Substitutions in a nanobody designed against a HicA family toxin

The target was a type II toxin-antitoxin system HicA family toxin from Hymenobacter, with the sequence: MSQRQKFLAQLLAARNASTLSFLTLCSLLRAMGFAERVRGSHHIYTKEGVEEIINLQPAPGGTVKPYQAKQVREILIRYQLTDHGQDDPES

The starting design was a nanobody (VHH), with the sequence: QVQLVESGGGLVQAGGSLRLSCAASGITFDESYLAWYRQDPGKQRALVARINDGGTTYYDDSVKGRFTISRDNAKNTVHLQMNSLKPEDTAVYYCNAFEIGANEYYWGQGTQVTVSS

Folding the sequences together gives this model.
Amino acid sequence: MSQRQKFLAQLLAARNASTLSFLTLCSLLRAMGFAERVRGSHHIYTKEGVEEIINLQPAPGGTVKPYQAKQVREILIRYQLTDHGQDDPES
Amino acid sequence: QVQLVESGGGLVQAGGSLRLSCAASGITFDESYLAWYRQDPGKQRALVARINDGGTTYYDDSVKGRFTISRDNAKNTVHLQMNSLKPEDTAVYYCNAFEIGANEYYWGQGTQVTVSS
Repeated sequence: MSQRQKFLAQLLAARNASTLSFLTLCSLLRAMGFAERVRGSHHIYTKEGVEEIINLQPAPGGTVKPYQAKQVREILIRYQLTDHGQDDPES
Repeated sequence: QVQLVESGGGLVQAGGSLRLSCAASGITFDESYLAWYRQDPGKQRALVARINDGGTTYYDDSVKGRFTISRDNAKNTVHLQMNSLKPEDTAVYYCNAFEIGANEYYWGQGTQVTVSS
């Protein structure tokens, strides 16, 4: 099981955000096909088919802020992006 | 304090064109994502087009090739050029801004676009 898959499972399980790496969350979003833009400390993510903009800033220590972890989790569930390890080549 | 004011809506015949404009105040416009949404009769509000702070655009498939979003950072305005209009484009169109630093969405009051057959 990949580091990305383990991280996604922790994010979806609503674990304490202070245990979640900010940079790993950024890497997860890029792997899911979100386009990233960086403006100052803000990392902004957009994806075709997802109306919400994900706007992240690291917490002290390079972790994820609790409200941002919740926001990302809700978006991933709403758009059915929680199937992180499954590619369907048949599409 | 934040205001988004739409203009340019109205009645147009199928095949015609309209240009929507939205004047923004009270935000850091050049550090905002700008968008147009529409609410079709009886449906939920949906994203039509978005332009990020760097000028990169996104379009819903139903409007690609017909609609063009643009922004003028000097005048704090965002526009939607709507060409080859169809009756199914009839909706209330809303200007939307996402201000990066404030992490806030702002909405205009909407402007009606009606396309007659």

The site comprised the target's strand residues A35, R37, R39, H42, I44, T46 and N55 and its loop residues K47, E48, E51 and I53, combining basic, hydrophobic and acidic patches. Numbering ran sequentially along each chain, without an antibody scheme. All structures and binding effects were computed rather than measured. Each candidate was made from the best design so far, termed the reference, and compared with it.

The first candidate, with Y33D in CDR1 and Y105H in CDR3, was predicted to be a stronger binder than the starting design. The binder's Y33 had packed against target I44 and I53, whereas D33 kept the I53 contact and formed a salt bridge with target R37. H105 only grazed target I53, whose backbone Y105 had hydrogen-bonded. Binder I100 also gained packing against target R39, while binder E31 lost its salt bridge to that arginine. The new charge pairing plausibly helped, although neither substitution was tested alone. Both were carried forward in the new reference.

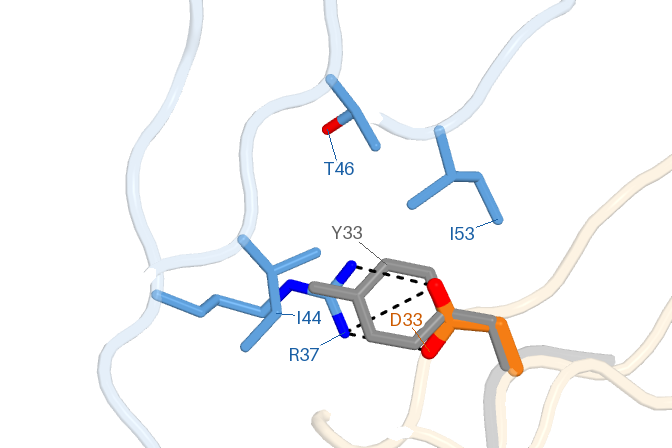
Y33D beside target R37, I44, T46 and I53, with the old side chain in gray, the new in orange and target residues in blue. Dashes in these pictures mark polar contacts in a single prediction; the text goes by what most predictions agree on, which may be fewer bonds.

The variant combining D33E with N52K in CDR2 was expected to bind far less tightly than the reference. No reliable pose emerged, so its contacts could not be read. Binder D33 and N52 had both touched target R37, and a longer acid or a positive lysine might have fitted poorly beside that arginine. The reference was retained.

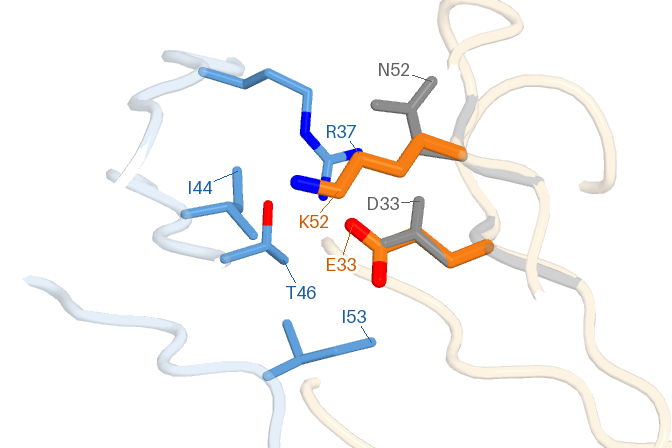
D33E and N52K laid onto the reference pose, with target R37, I44, T46 and I53.

For D53G in CDR2, the prediction was greatly weakened binding. The binder's aspartate had formed salt bridges with target R37 and R39, while glycine made only marginal contact with R37. Binder I100 also lost its packing on R39. Binder E31 regained its bridge to R39, but this apparently could not replace a carboxylate serving both arginines.

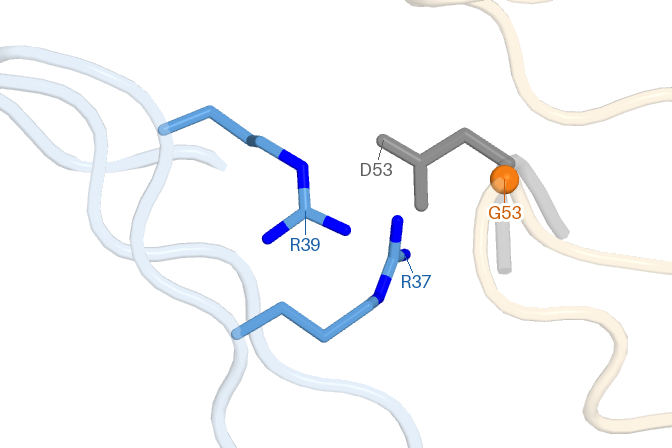
D53G with target R37 and R39.

Given G101S in CDR3, the binder was predicted to bind about as well as before. Glycine and serine alike only brushed target H42, suggesting a peripheral position with room for a small side chain. The substitution was not kept.

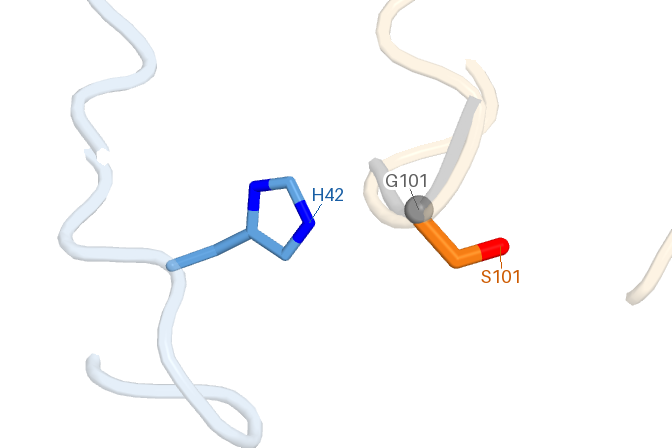
G101S with target H42.

Against the target, the N52D and G101E variant performed on par with the reference in the model. Binder D52 preserved the asparagine's packing on target R37 and added a salt bridge to it, E101 remained at the fringe of target H42, and binder Y58 gained contact with target T46. The added bridge may have been worth little because binder D33 and D53 already paired with R37. The reference was unchanged.

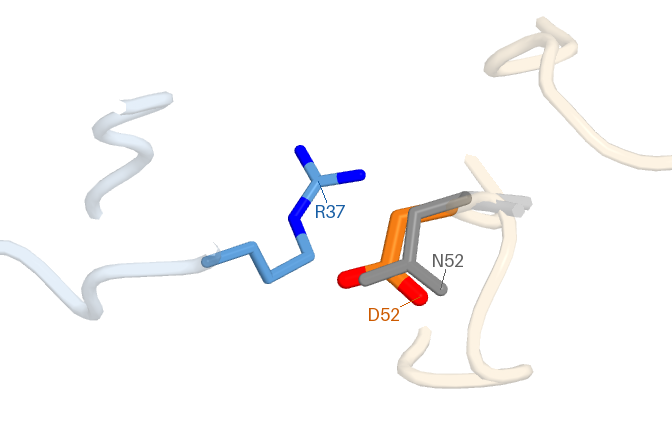
N52D with target R37.

In silico, I100L in CDR3 sharply lowered affinity. The binder's isoleucine had packed against target R39, H42 and I44, with a backbone hydrogen bond to N55. Leucine kept that bond and the I44 contact but lost R39 and H42. Since the two side chains are isomers, the position of the branch seemed to matter more than hydrophobicity alone.

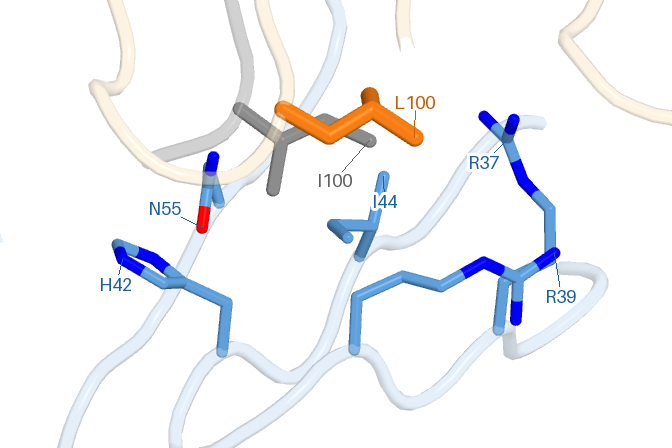
I100L with target R37, R39, H42, I44 and N55.

With D33H and L34M, both in CDR1, the nanobody was predicted to be a far weaker binder. Its placement on the target was uncertain. Histidine removed the negative charge that had paired with target R37, a plausible cause. Binder L34 had made no consistent target contact, although an effect of methionine on the nanobody's own packing could not be excluded.

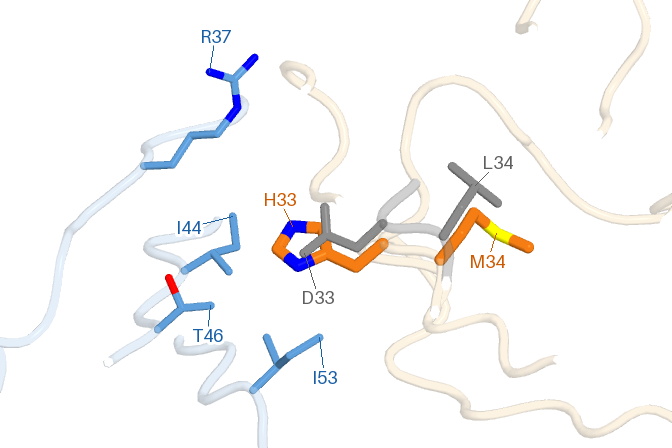
D33H and L34M with target R37, I44, T46 and I53.

The D33E and G101P variant was expected to bind much less tightly than the reference, and it yielded no dependable pose. Glutamate preserved the charge at binder position 33, but its extra methylene might have misplaced the carboxylate relative to target R37. Proline could equally have distorted CDR3 next to binder I100.

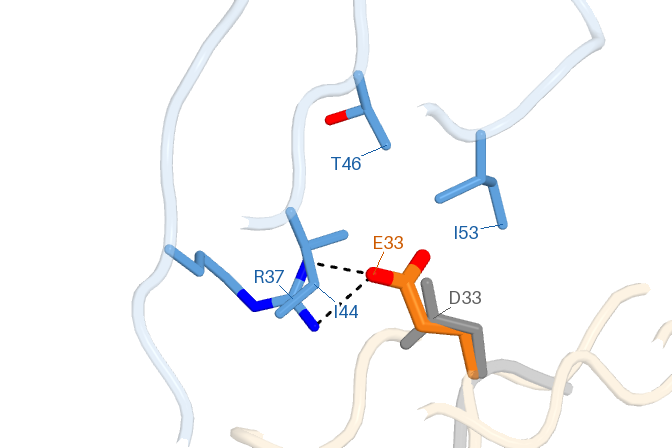
D33E with target R37, I44, T46 and I53.

The computed verdict on D53N was a large loss of binding. The binder's asparagine hydrogen-bonded to target R37, replacing the aspartate's salt bridges to R37 and R39, and binder E31 again paired with R39. Because asparagine is close to aspartate in size and shape, the result pointed to the negative charge as the important property.

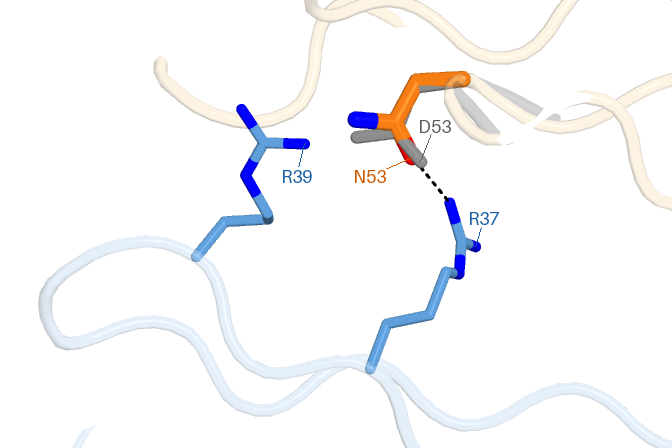
D53N with target R37 and R39.

Given D33E together with F98R in CDR3, the binder was predicted to bind far worse. The model could not place it with confidence. Binder F98 had rested against target I53 and N55, and arginine would have put a charge on that partly hydrophobic surface. This candidate shared D33E with the earlier ones that lacked a pose, which cast suspicion on the glutamate without isolating its effect.

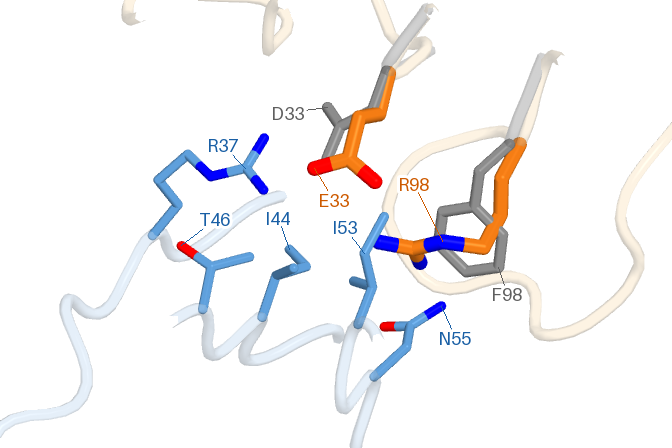
F98R and D33E laid onto the reference pose, with target R37, I44, T46, I53 and N55.

The variant carrying D53Y and I100M performed far worse than the reference in the model, with no trustworthy pose. Tyrosine removed the binder's acid facing target R37 and R39, while methionine replaced the branched side chain lying against target R39, H42 and I44. The earlier substitutions at binder position 53 suggested that the lost charge alone could have been costly.

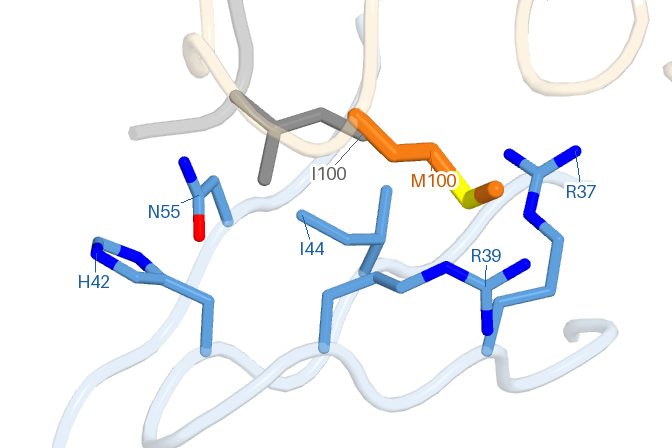
I100M with target R37, R39, H42, I44 and N55.

In silico, I100P greatly reduced affinity. Like leucine, the binder's proline retained packing on target I44 and the backbone hydrogen bond to N55, but no longer reached R39 or H42. The similar outcomes suggested that those outer contacts were an important part of the isoleucine's contribution.

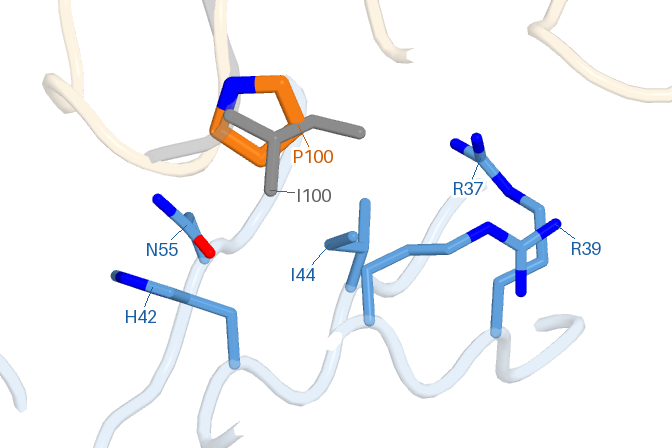
I100P with target R37, R39, H42, I44 and N55.

As a variant of the reference, N52T was predicted to be a stronger binder. The binder's threonine packed against target R37, as asparagine had, while binder Y58 gained packing on target T46 and K47. The small, branched residue may have helped CDR2 settle against the target, although the contacts at position 52 did not themselves explain the gain. N52T was carried forward, and this candidate became the reference.

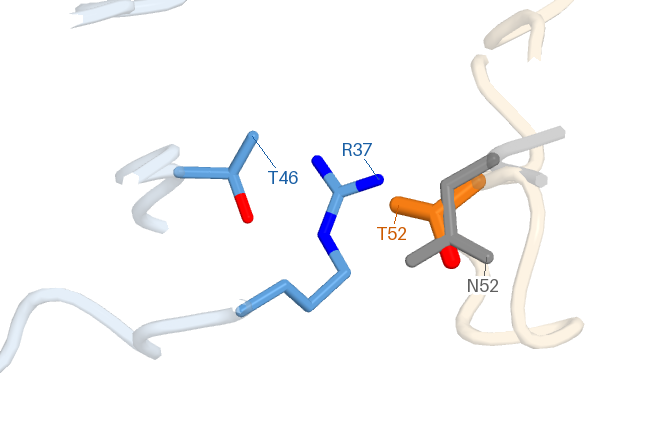
N52T with target R37 and T46.

The Y58T variant, altered in CDR2, was expected to bind less tightly than this new reference. The binder's tyrosine had hydrogen-bonded to target T46 and packed along T46, K47 and E48, whereas threonine held no lasting contact. It retained a hydroxyl but presumably lacked the reach and broad surface of the aromatic ring.

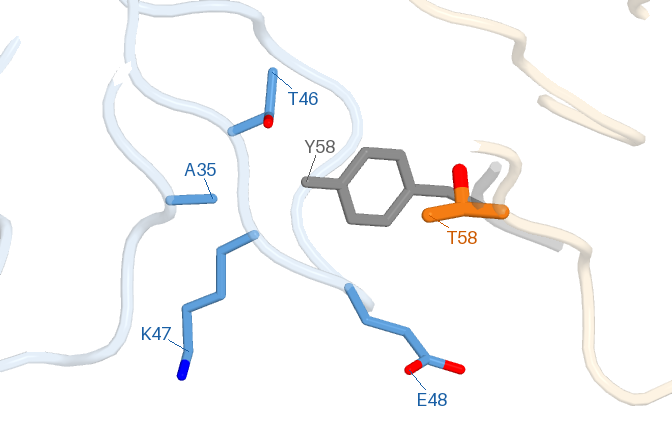
Y58T with target A35, T46, K47 and E48.

For D33Y with G101T, the prediction was much weaker binding. The restored tyrosine packed against target I44, T46 and I53 but gave up the salt bridge to R37, and binder T52 also lost contact with R37. Binder E31 gained packing and a salt bridge with target R39, while T101 stayed marginal to target H42. Given the earlier tolerance of serine and glutamate at position 101, the loss of D33 was the likelier cause, though it was not isolated.

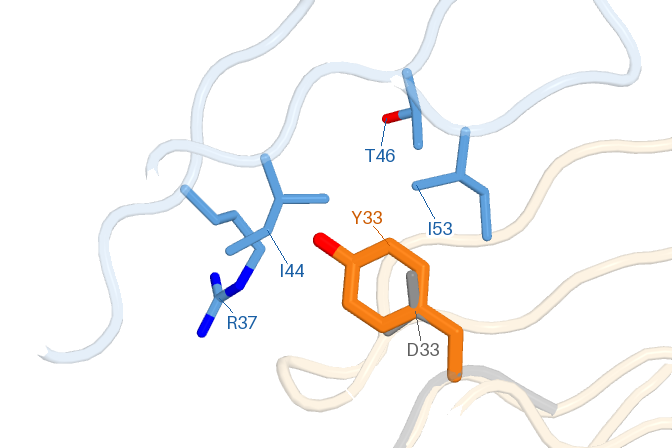
D33Y with target R37, I44, T46 and I53.

With D53S and Y58T together, the nanobody was predicted to bind far worse, and no convincing pose was found. Y58T alone had been less damaging, so the further loss probably reflected serine's inability to form salt bridges with target R37 and R39.

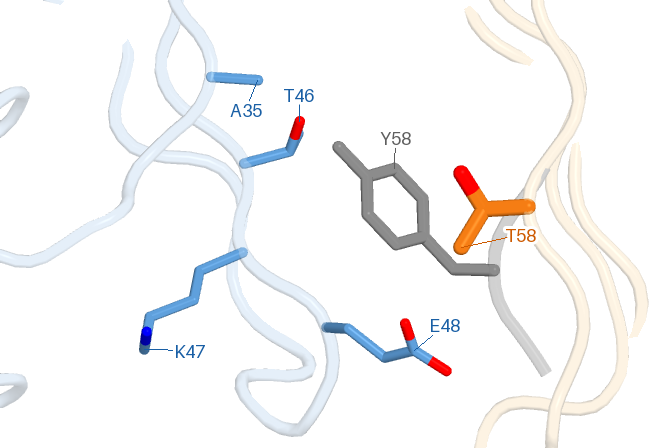
Y58T with target A35, T46, K47 and E48.

Against the target, the F98G variant performed far worse than the reference in the model. It too could not be positioned reliably. Glycine removed the binder's ring from target I53 and N55 and may also have loosened CDR3. Here the loss could be assigned to position 98 alone, although the mechanism remained an inference.

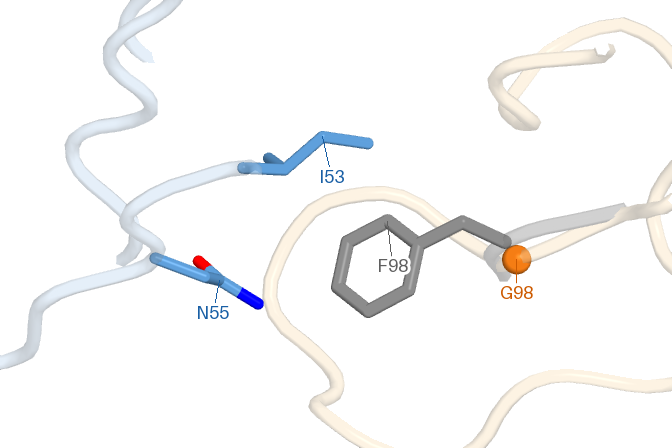
F98G laid onto the reference pose, with target I53 and N55.

In silico, I100M on its own lowered affinity. The binder's methionine kept the packing on target R39 and I44 and the backbone hydrogen bond to N55, but lost H42. The penalty was smaller than those of leucine and proline against the previous reference, consistent with its retaining R39. The substitution was not adopted.

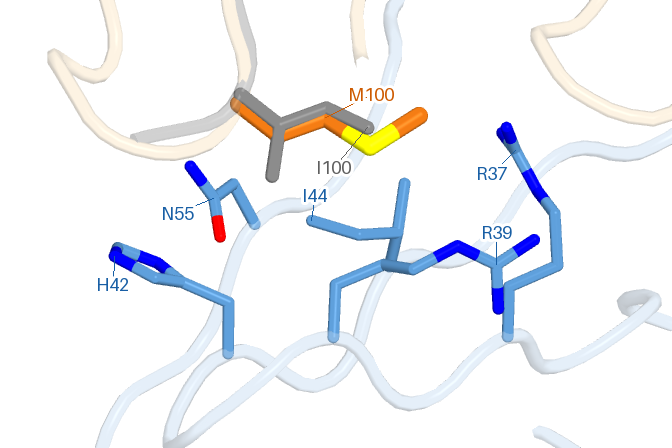
I100M with target R37, R39, H42, I44 and N55.

The best design overall therefore carried Y33D, N52T and Y105H. It had a confidently modelled interface and was predicted to bind far better than the starting design. Its sequence was: QVQLVESGGGLVQAGGSLRLSCAASGITFDESDLAWYRQDPGKQRALVARITDGGTTYYDDSVKGRFTISRDNAKNTVHLQMNSLKPEDTAVYYCNAFEIGANEHYWGQGTQVTVSS

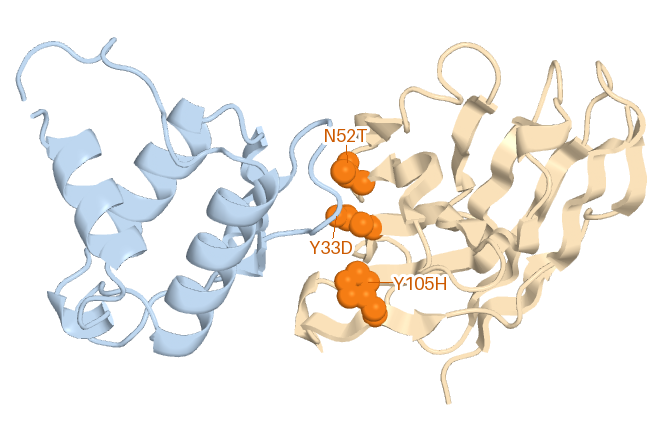
The final complex, with the target in pale blue, the binder in pale orange and side chains differing from the start as orange spheres.

Taken together, the predictions favored short acidic side chains facing the target's arginines: binder D53 for R37 and R39 and, on less direct evidence, D33 for R37. Threonine was preferred at binder position 52, where an additional acid brought no evident gain. The packing depended on isoleucine at binder position 100 against target R39, H42 and I44, phenylalanine at 98 against I53 and N55, and tyrosine at 58 along T46, K47 and E48. Binder L47 and R50 at target E51, K64 at target E48 and N103 at target N55 also made contacts but were never varied, while binder position 101 appeared tolerant of serine or glutamate. The predictions argued against neutralizing either aspartate, reshaping I100 or shrinking F98 or Y58, and more tentatively against lengthening D33 to glutamate.